# Substitutions in a nanobody against a STAS domain-containing protein

The target is a STAS domain-containing protein.

Target sequence: MSSPATSLLPETLDTSAAGPLRIALLDRIDRGEPVRLDGSEVTRAGLACLQVLASARATAAEQDVDFRLDQPSEALARMIALAGLDAALGLPGDDDRDLAA

Starting nanobody, numbered sequentially along the chain: EVQLVESGGGVVQPGGSLRLSCAASGFSIEKSDMYWYRQAAGIERELIASIGLFGGIKYADSVKGRFTISRDNSENTMYLQMNSLRAEDTGLYYCVKSLIPPRRRRGSEDVWGQGTLVTVSS

Every structure and effect on binding here is a model's prediction, presumably a reasonable guess but never a measurement.

## Leucine 53 to phenylalanine, serine 98 to glutamate

Is the variant with these two substitutions a stronger binder than the starting nanobody?

Prediction: Yes, stronger.

In the binder's CDR2 loop, Leu53 only grazes the target, whereas the larger Phe53 ring settles against target Ala24, Leu25 and Arg28 on a helix, plus Ser7 and Leu37. In CDR3, Glu98 gains a contact with target Ala5. Either substitution could be responsible, and both enter the working design.

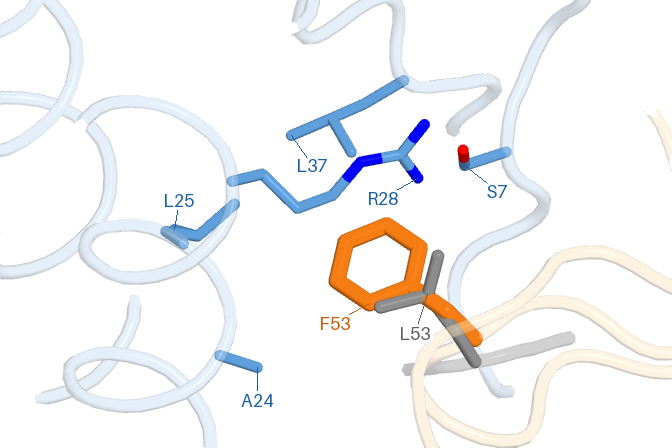
Leucine 53 to phenylalanine, with the old side chain gray, the new one orange, and target Ser7, Ala24, Leu25, Arg28 and Leu37 blue. These views use one predicted model apiece and draw its polar contacts as dashes; the text follows the consensus of the predictions, so the two can differ.

## Glycine 56 to methionine, glutamate 98 to threonine

What does this pair do to the strength of the complex?

Prediction: It weakens it greatly.

In the working design, binder Gly56 makes a backbone-to-backbone hydrogen bond with target Leu8, and binder Glu98 rests on target Ala5. The variant has no reliable placement, leaving it unclear which change matters. Neither is kept.

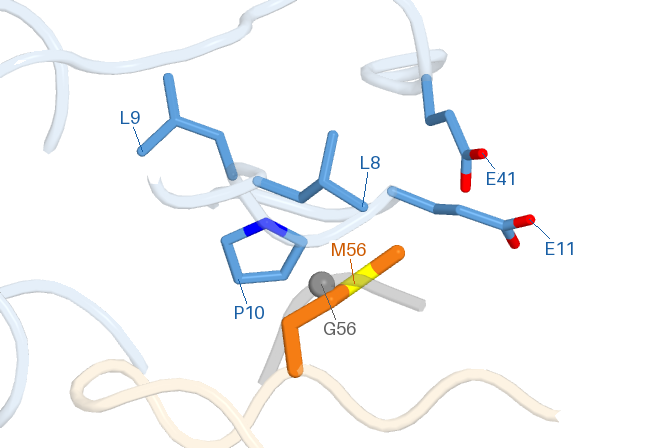
Glycine 56 to methionine, near target Leu8, Leu9, Pro10, Glu11 and Glu41.

## Lysine 31 to glutamate

Does lysine 31 to glutamate make a better or a worse binder?

Prediction: A far worse one.

Lys31, in the binder's CDR1, forms a salt bridge with target Asp27. Reversing its charge probably turns that attraction into repulsion, despite the positive target Arg31 nearby. No convincing complex emerges, so lysine stays.

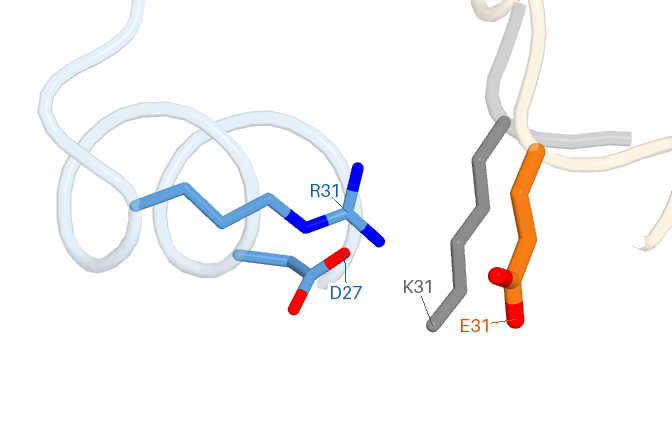
Lysine 31 to glutamate, beside target Asp27 and Arg31.

## Aspartate 33 to tyrosine

Is the aspartate 33 to tyrosine variant a stronger binder?

Prediction: No, it is much weaker.

Binder Asp33 hydrogen-bonds to target Ser7 and pairs with target Arg28. A bulky ring may not fit where this short, polar side chain sits. The variant's position is uncertain, and aspartate remains.

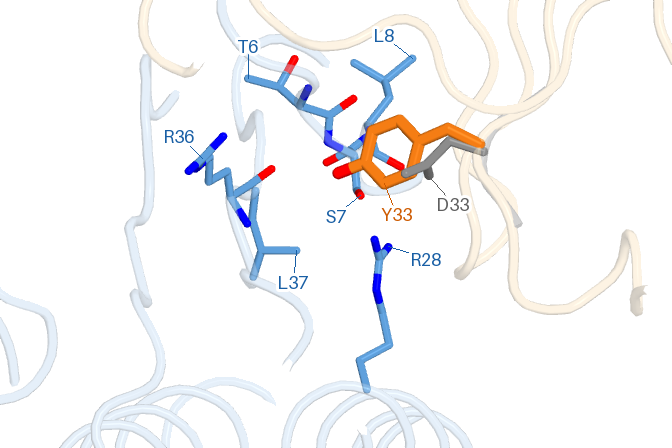
Aspartate 33 to tyrosine, laid onto the earlier design's pose near target Ser7, Leu8 and Arg28.

## Phenylalanine 53 to histidine, isoleucine 100 to glutamine

How do these substitutions affect the strength of the complex?

Prediction: They weaken it.

Binder His53 hydrogen-bonds to target Arg28, but of phenylalanine's packing partners it retains only Ala24. Binder Gln100 loses isoleucine's contact with target Pro34, and the nanobody shifts. The new bond apparently fails to repay the lost nonpolar contact, and both substitutions are dropped.

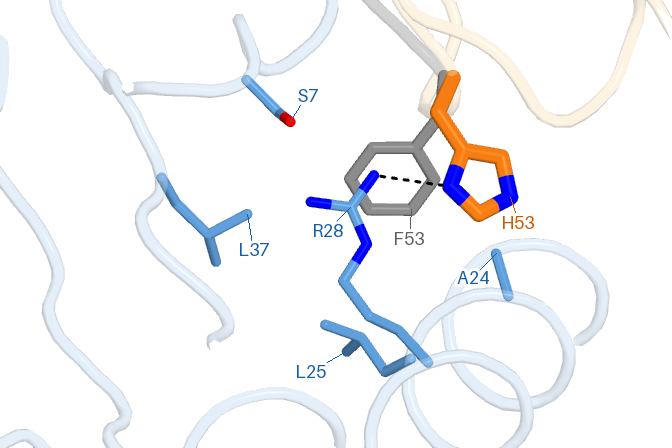
Phenylalanine 53 to histidine, among target Ser7, Ala24, Leu25, Arg28 and Leu37.

## Phenylalanine 54 to threonine, glycine 55 to leucine

Is the binder better or worse with these neighbours replaced?

Prediction: Much worse.

Binder Phe54 lies against target Pro10, Leu13, Ala17, Pro20 and Leu21, while binder Gly55 skims Pro10. The variant cannot be placed with confidence. The substitutions may distort the CDR2 turn, though their effects cannot be separated. Neither is adopted.

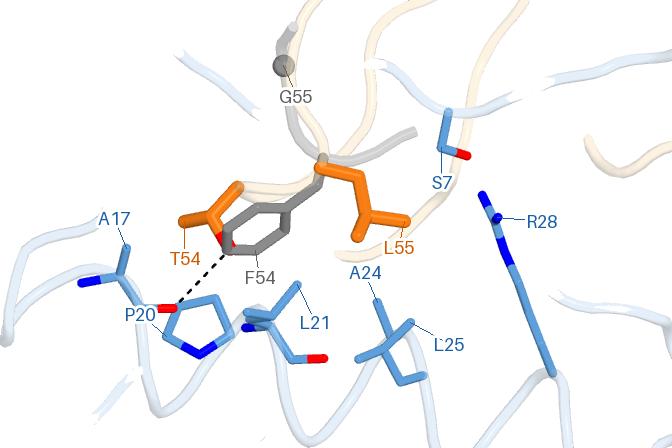
Phenylalanine 54 to threonine and glycine 55 to leucine, near target Ala17, Pro20 and Leu21.

## Glycine 56 to methionine

Does glycine 56 to methionine alone give a stronger binder?

Prediction: No, a far weaker one.

Even with binder Glu98 intact, no dependable complex appears. Glycine allows backbone shapes and close approaches that other residues resist, and the hydrogen bond to target Leu8 plausibly needs that freedom. Glycine stays.

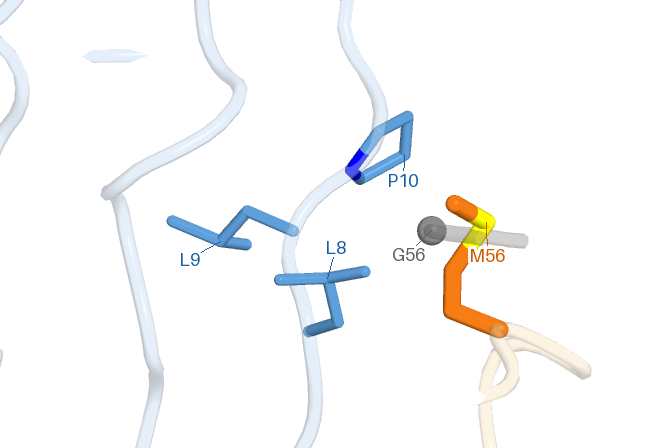
Glycine 56 to methionine, beside target Leu8, Leu9 and Pro10.

## Phenylalanine 53 to arginine, aspartate 110 to serine

What do these two changes do to the strength of the complex?

Prediction: They weaken it sharply.

Binder Asp110 only brushes target Met1, so suspicion falls on Arg53, which would bring a charge to the largely nonpolar patch beside target Arg28. With no trustworthy arrangement to inspect, that remains an inference. The pair is discarded.

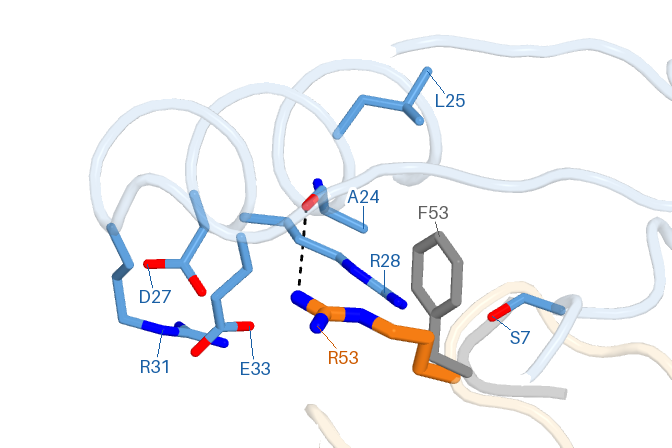
Phenylalanine 53 to arginine, near target Ala24, Leu25 and Arg28.

## Phenylalanine 54 to proline

Does phenylalanine 54 to proline improve or worsen the binder?

Prediction: It worsens it greatly.

The ring that touches target Pro10 and Leu21 is gone, and the variant finds no clear placement. Proline also restricts the backbone, so the trouble may be the shape of CDR2. The working design is unchanged.

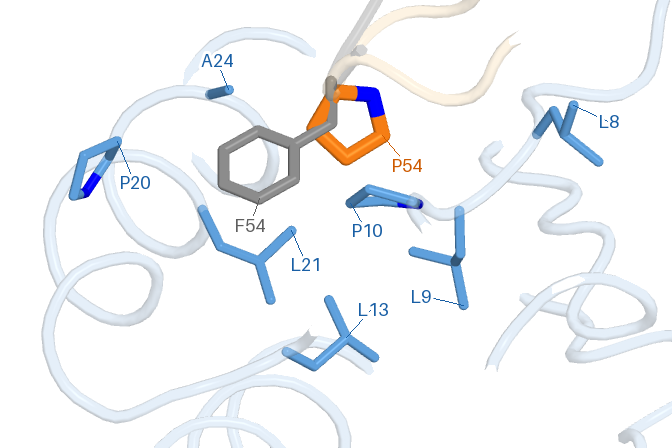
Phenylalanine 54 to proline, near target Pro10, Leu13, Pro20 and Leu21.

## Phenylalanine 53 to lysine, glutamate 98 to serine, isoleucine 100 to valine

Is this triple variant a stronger binder?

Prediction: No, it is much weaker.

Binder Lys53 would put a positive charge near target Arg28, while the other substitutions shorten side chains that touch target Ala5 and Pro34. Any could contribute, and the modelled complex is too uncertain to say which. None is kept.

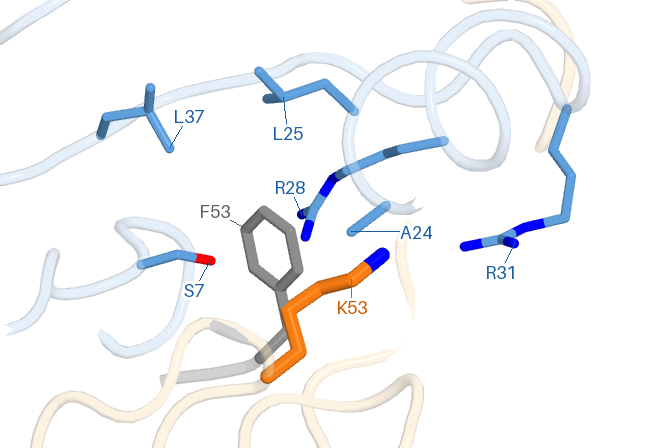
Phenylalanine 53 to lysine, near target Ala24, Leu25, Arg28 and Leu37.

## Phenylalanine 54 to tyrosine, isoleucine 57 to valine

What happens to the strength of the complex with this pair?

Prediction: It falls steeply.

Binder Tyr54 adds a hydroxyl that may sit poorly against nonpolar target residues such as Leu13 and Leu21. Binder Ile57 hardly reaches target Leu8 and Glu41, but could support its own loop. No reliable structure settles the matter, and both changes are dropped.

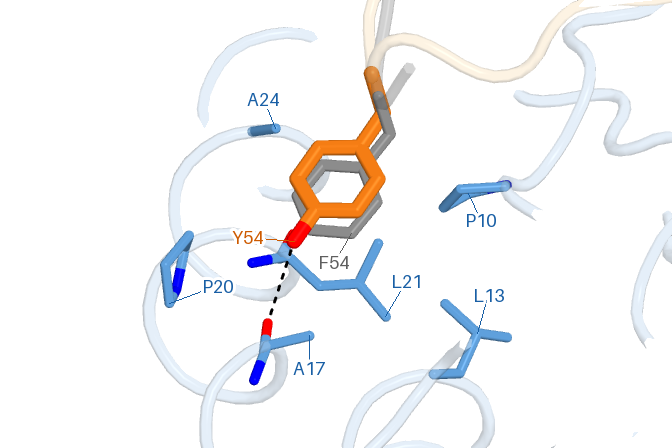
Phenylalanine 54 to tyrosine, near target Pro10, Leu13, Ala17 and Leu21.

## Serine 32 to tyrosine

Does serine 32 to tyrosine make a better or a worse binder?

Prediction: A better binder.

Binder Ser32 has no lasting contact, whereas tyrosine reaches target Glu33, lying against it and forming a hydrogen bond. That reach probably explains the gain. Target Arg28 also switches its salt bridge from binder Asp33 to Glu98. Tyr32 joins the working design.

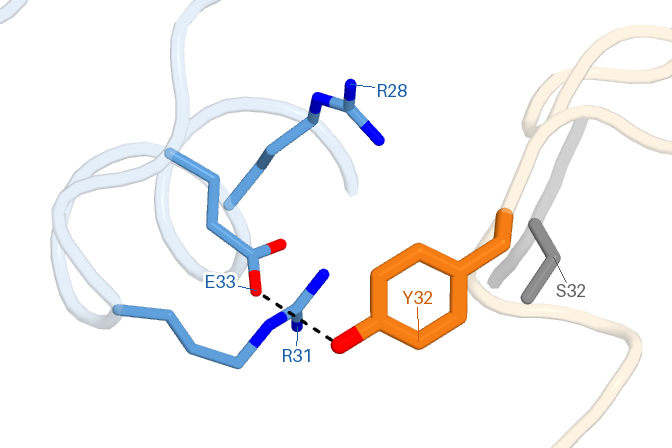
Serine 32 to tyrosine, beside target Arg28, Arg31 and Glu33.

## Lysine 31 to leucine, tyrosine 32 to serine, leucine 99 to arginine

Do these three substitutions give a stronger binder?

Prediction: No, a far weaker one.

Binder Leu31 cannot form lysine's salt bridge to target Asp27, Ser32 lets go of target Glu33, and position 99 loses its backbone hydrogen bond to target Ser3. These losses seem to outweigh polar contacts gained elsewhere, and the variant is set aside.

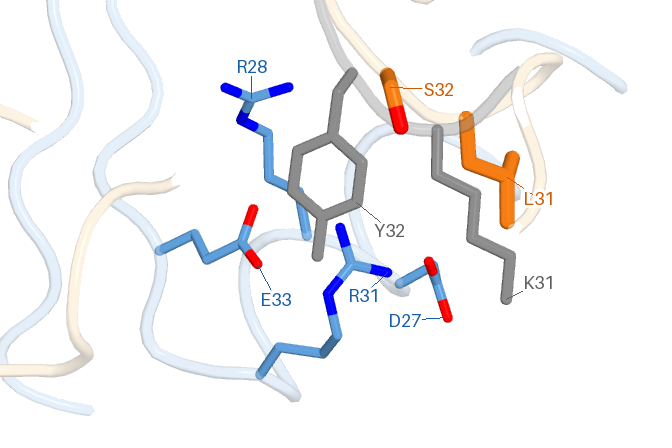
Lysine 31 to leucine and tyrosine 32 to serine, near target Asp27, Arg28, Arg31 and Glu33.

## Lysine 97 to glutamine

What does lysine 97 to glutamine do to the strength of the complex?

Prediction: It weakens it.

Neither residue at this CDR3 position consistently touches the target, and binder Asp110 even gains a hydrogen bond to target Ser3. The contacts do not explain the result. Lysine stays.

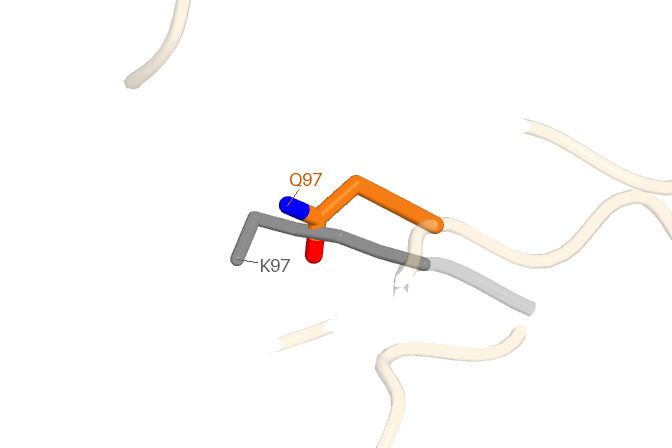
Lysine 97 to glutamine, with no target residue close enough to draw.

## Aspartate 110 to tyrosine

Is the binder better or worse with aspartate 110 to tyrosine?

Prediction: Neither; it stays comparable.

Binder Asp110 skims the target's N-terminus, while tyrosine leans on target Ser3 and hydrogen-bonds to the backbone of target Pro4. The extra contact brings no clear predicted benefit, so aspartate remains.

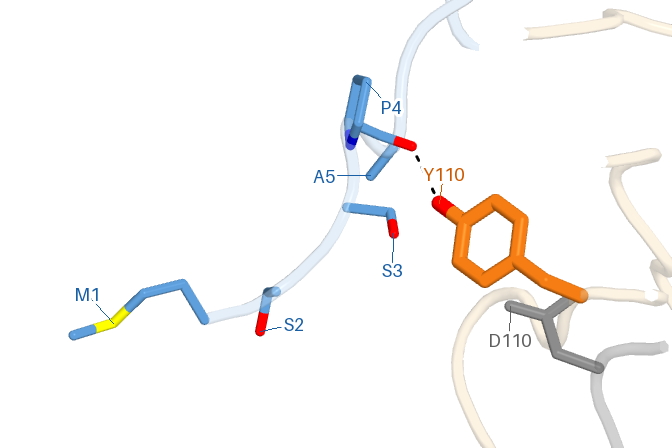
Aspartate 110 to tyrosine, beside target Met1 through Ala5.

## Lysine 58 to arginine

Is the lysine 58 to arginine variant a stronger binder?

Prediction: Yes, stronger.

In CDR2, Lys58 only brushes target Leu8. Arginine rests against it, forms salt bridges with target Asp38 and Glu41, and hydrogen-bonds to target Ser40. The charge is unchanged, so the gain likely comes from arginine's broad guanidinium group engaging several partners at once. Arg58 is carried forward.

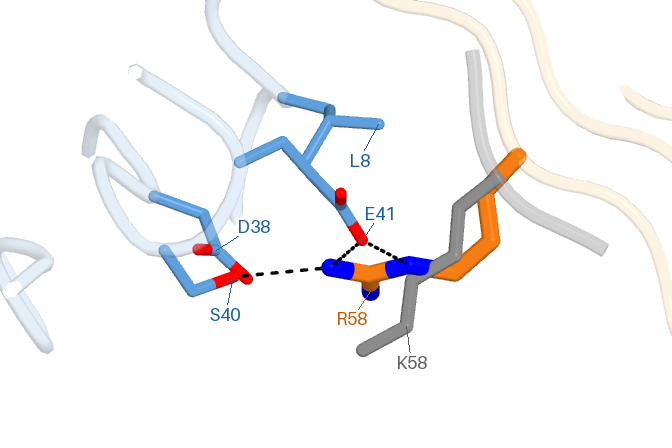
Lysine 58 to arginine, among target Leu8, Asp38, Ser40 and Glu41.

## Lysine 31 to proline, aspartate 33 to leucine, phenylalanine 53 to tyrosine

How does this trio affect the strength of the complex?

Prediction: It weakens it severely.

The binder gives up its polar partners for target Asp27 and Ser7, and adds a hydroxyl to the ring facing target Leu25 and Leu37. Each change could hurt, and no credible placement results. All are dropped.

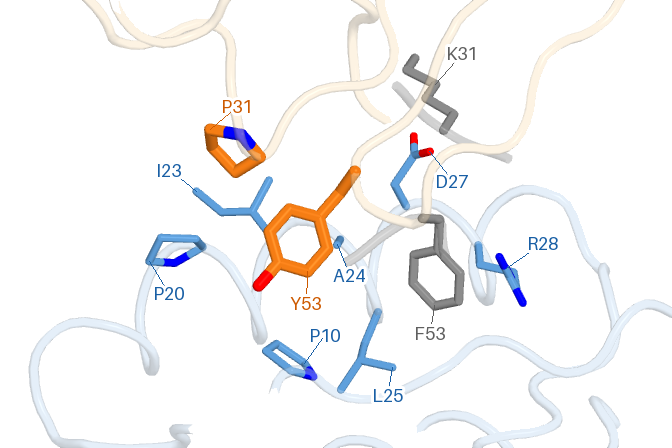
Phenylalanine 53 to tyrosine and lysine 31 to proline, near target Ala24, Leu25, Asp27 and Arg28.

## Serine 28 to threonine, glycine 52 to serine, phenylalanine 54 to alanine

Does this combination make a better or a worse binder?

Prediction: A better binder.

Binder Gly52 scarcely meets the target, but serine nestles against target Ser7 and Leu8 and hydrogen-bonds to the Leu8 backbone. Binder Ala54 keeps only glancing contacts, so the ring is dispensable in this setting. Binder position 28 has no steady contact either way. Ser52 is a plausible contributor but is not isolated, and all three enter the working design.

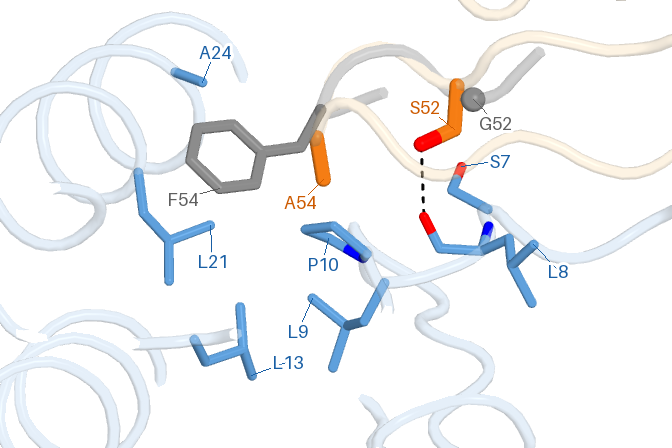
Phenylalanine 54 to alanine and glycine 52 to serine, near target Ser7, Leu8, Pro10 and Leu21.

## Tyrosine 32 to serine, serine 52 to glycine, proline 102 to arginine

Is the variant with these substitutions a stronger binder?

Prediction: No, it is weaker.

The reversions remove binder Tyr32's hydrogen bond, now made to target Arg31, and binder Ser52's bond to target Leu8. In CDR3, Pro102 grazes target Gly32, and arginine finds no steady partner. The lost bonds are the likely cause, and the working design stands.

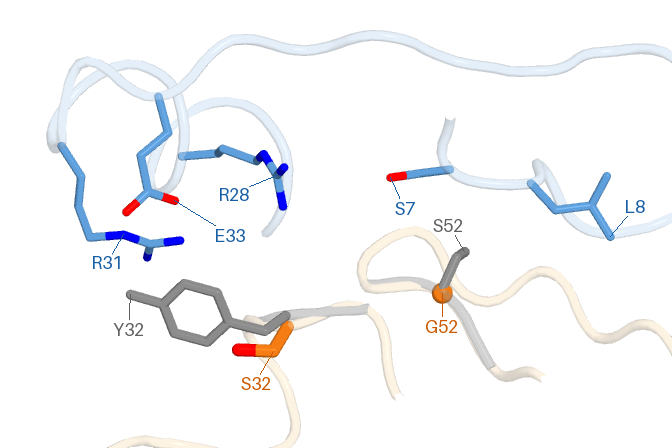
Serine 52 to glycine and tyrosine 32 to serine, near target Ser7, Leu8, Arg31 and Glu33.

## The resulting design

The best design overall carries Thr28, Tyr32, Ser52, Phe53, Ala54, Arg58 and Glu98. It is predicted to bind far better than the starting nanobody, with a confidently modelled interface.

Final sequence: EVQLVESGGGVVQPGGSLRLSCAASGFTIEKYDMYWYRQAAGIERELIASISFAGGIRYADSVKGRFTISRDNSENTMYLQMNSLRAEDTGLYYCVKELIPPRRRRGSEDVWGQGTLVTVSS

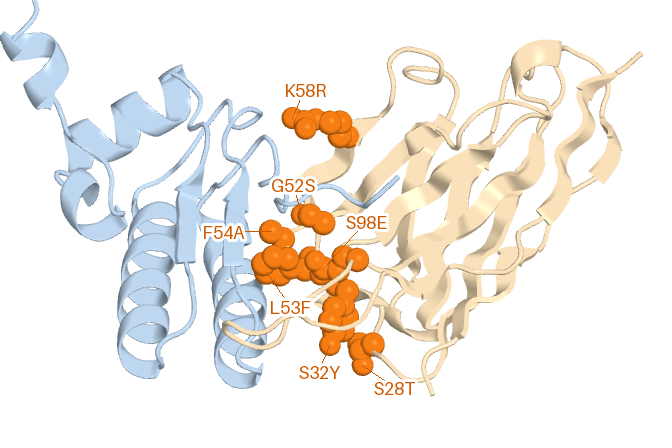
The whole final complex, with the target pale blue, the binder pale orange and side chains that differ from the start as orange spheres.

## What this target wants from a binder

The predictions favor a CDR2 that fits closely against the target's N-terminal loop and neighbouring helix. That means phenylalanine at binder position 53 for the patch around target Ala24, Leu25 and Leu37, with a small serine at 52 and glycine at 56 bonding to the backbone of target Leu8. Arginine at binder position 58 suits target Asp38 and Glu41. Binder position 54 can be as small as alanine, at least alongside Ser52 and Thr28.

Elsewhere they favor matched polar partners: binder Lys31 for target Asp27, Tyr32 for target Arg31 or Glu33, Asp33 for target Ser7, and Glu98 for target Arg28. Binder Ile100 adds packing on target Glu33, while binder Tyr35, Tyr37, Leu47 and Asp110 hold the target's first few residues.

Single substitutions in the binder argue against a negative charge at 31, a bulky ring at 33, proline at 54, a long side chain at 56 and glutamine at 97. Charged or more polar replacements for Phe53 also fare poorly in the predictions, though always in the company of other changes.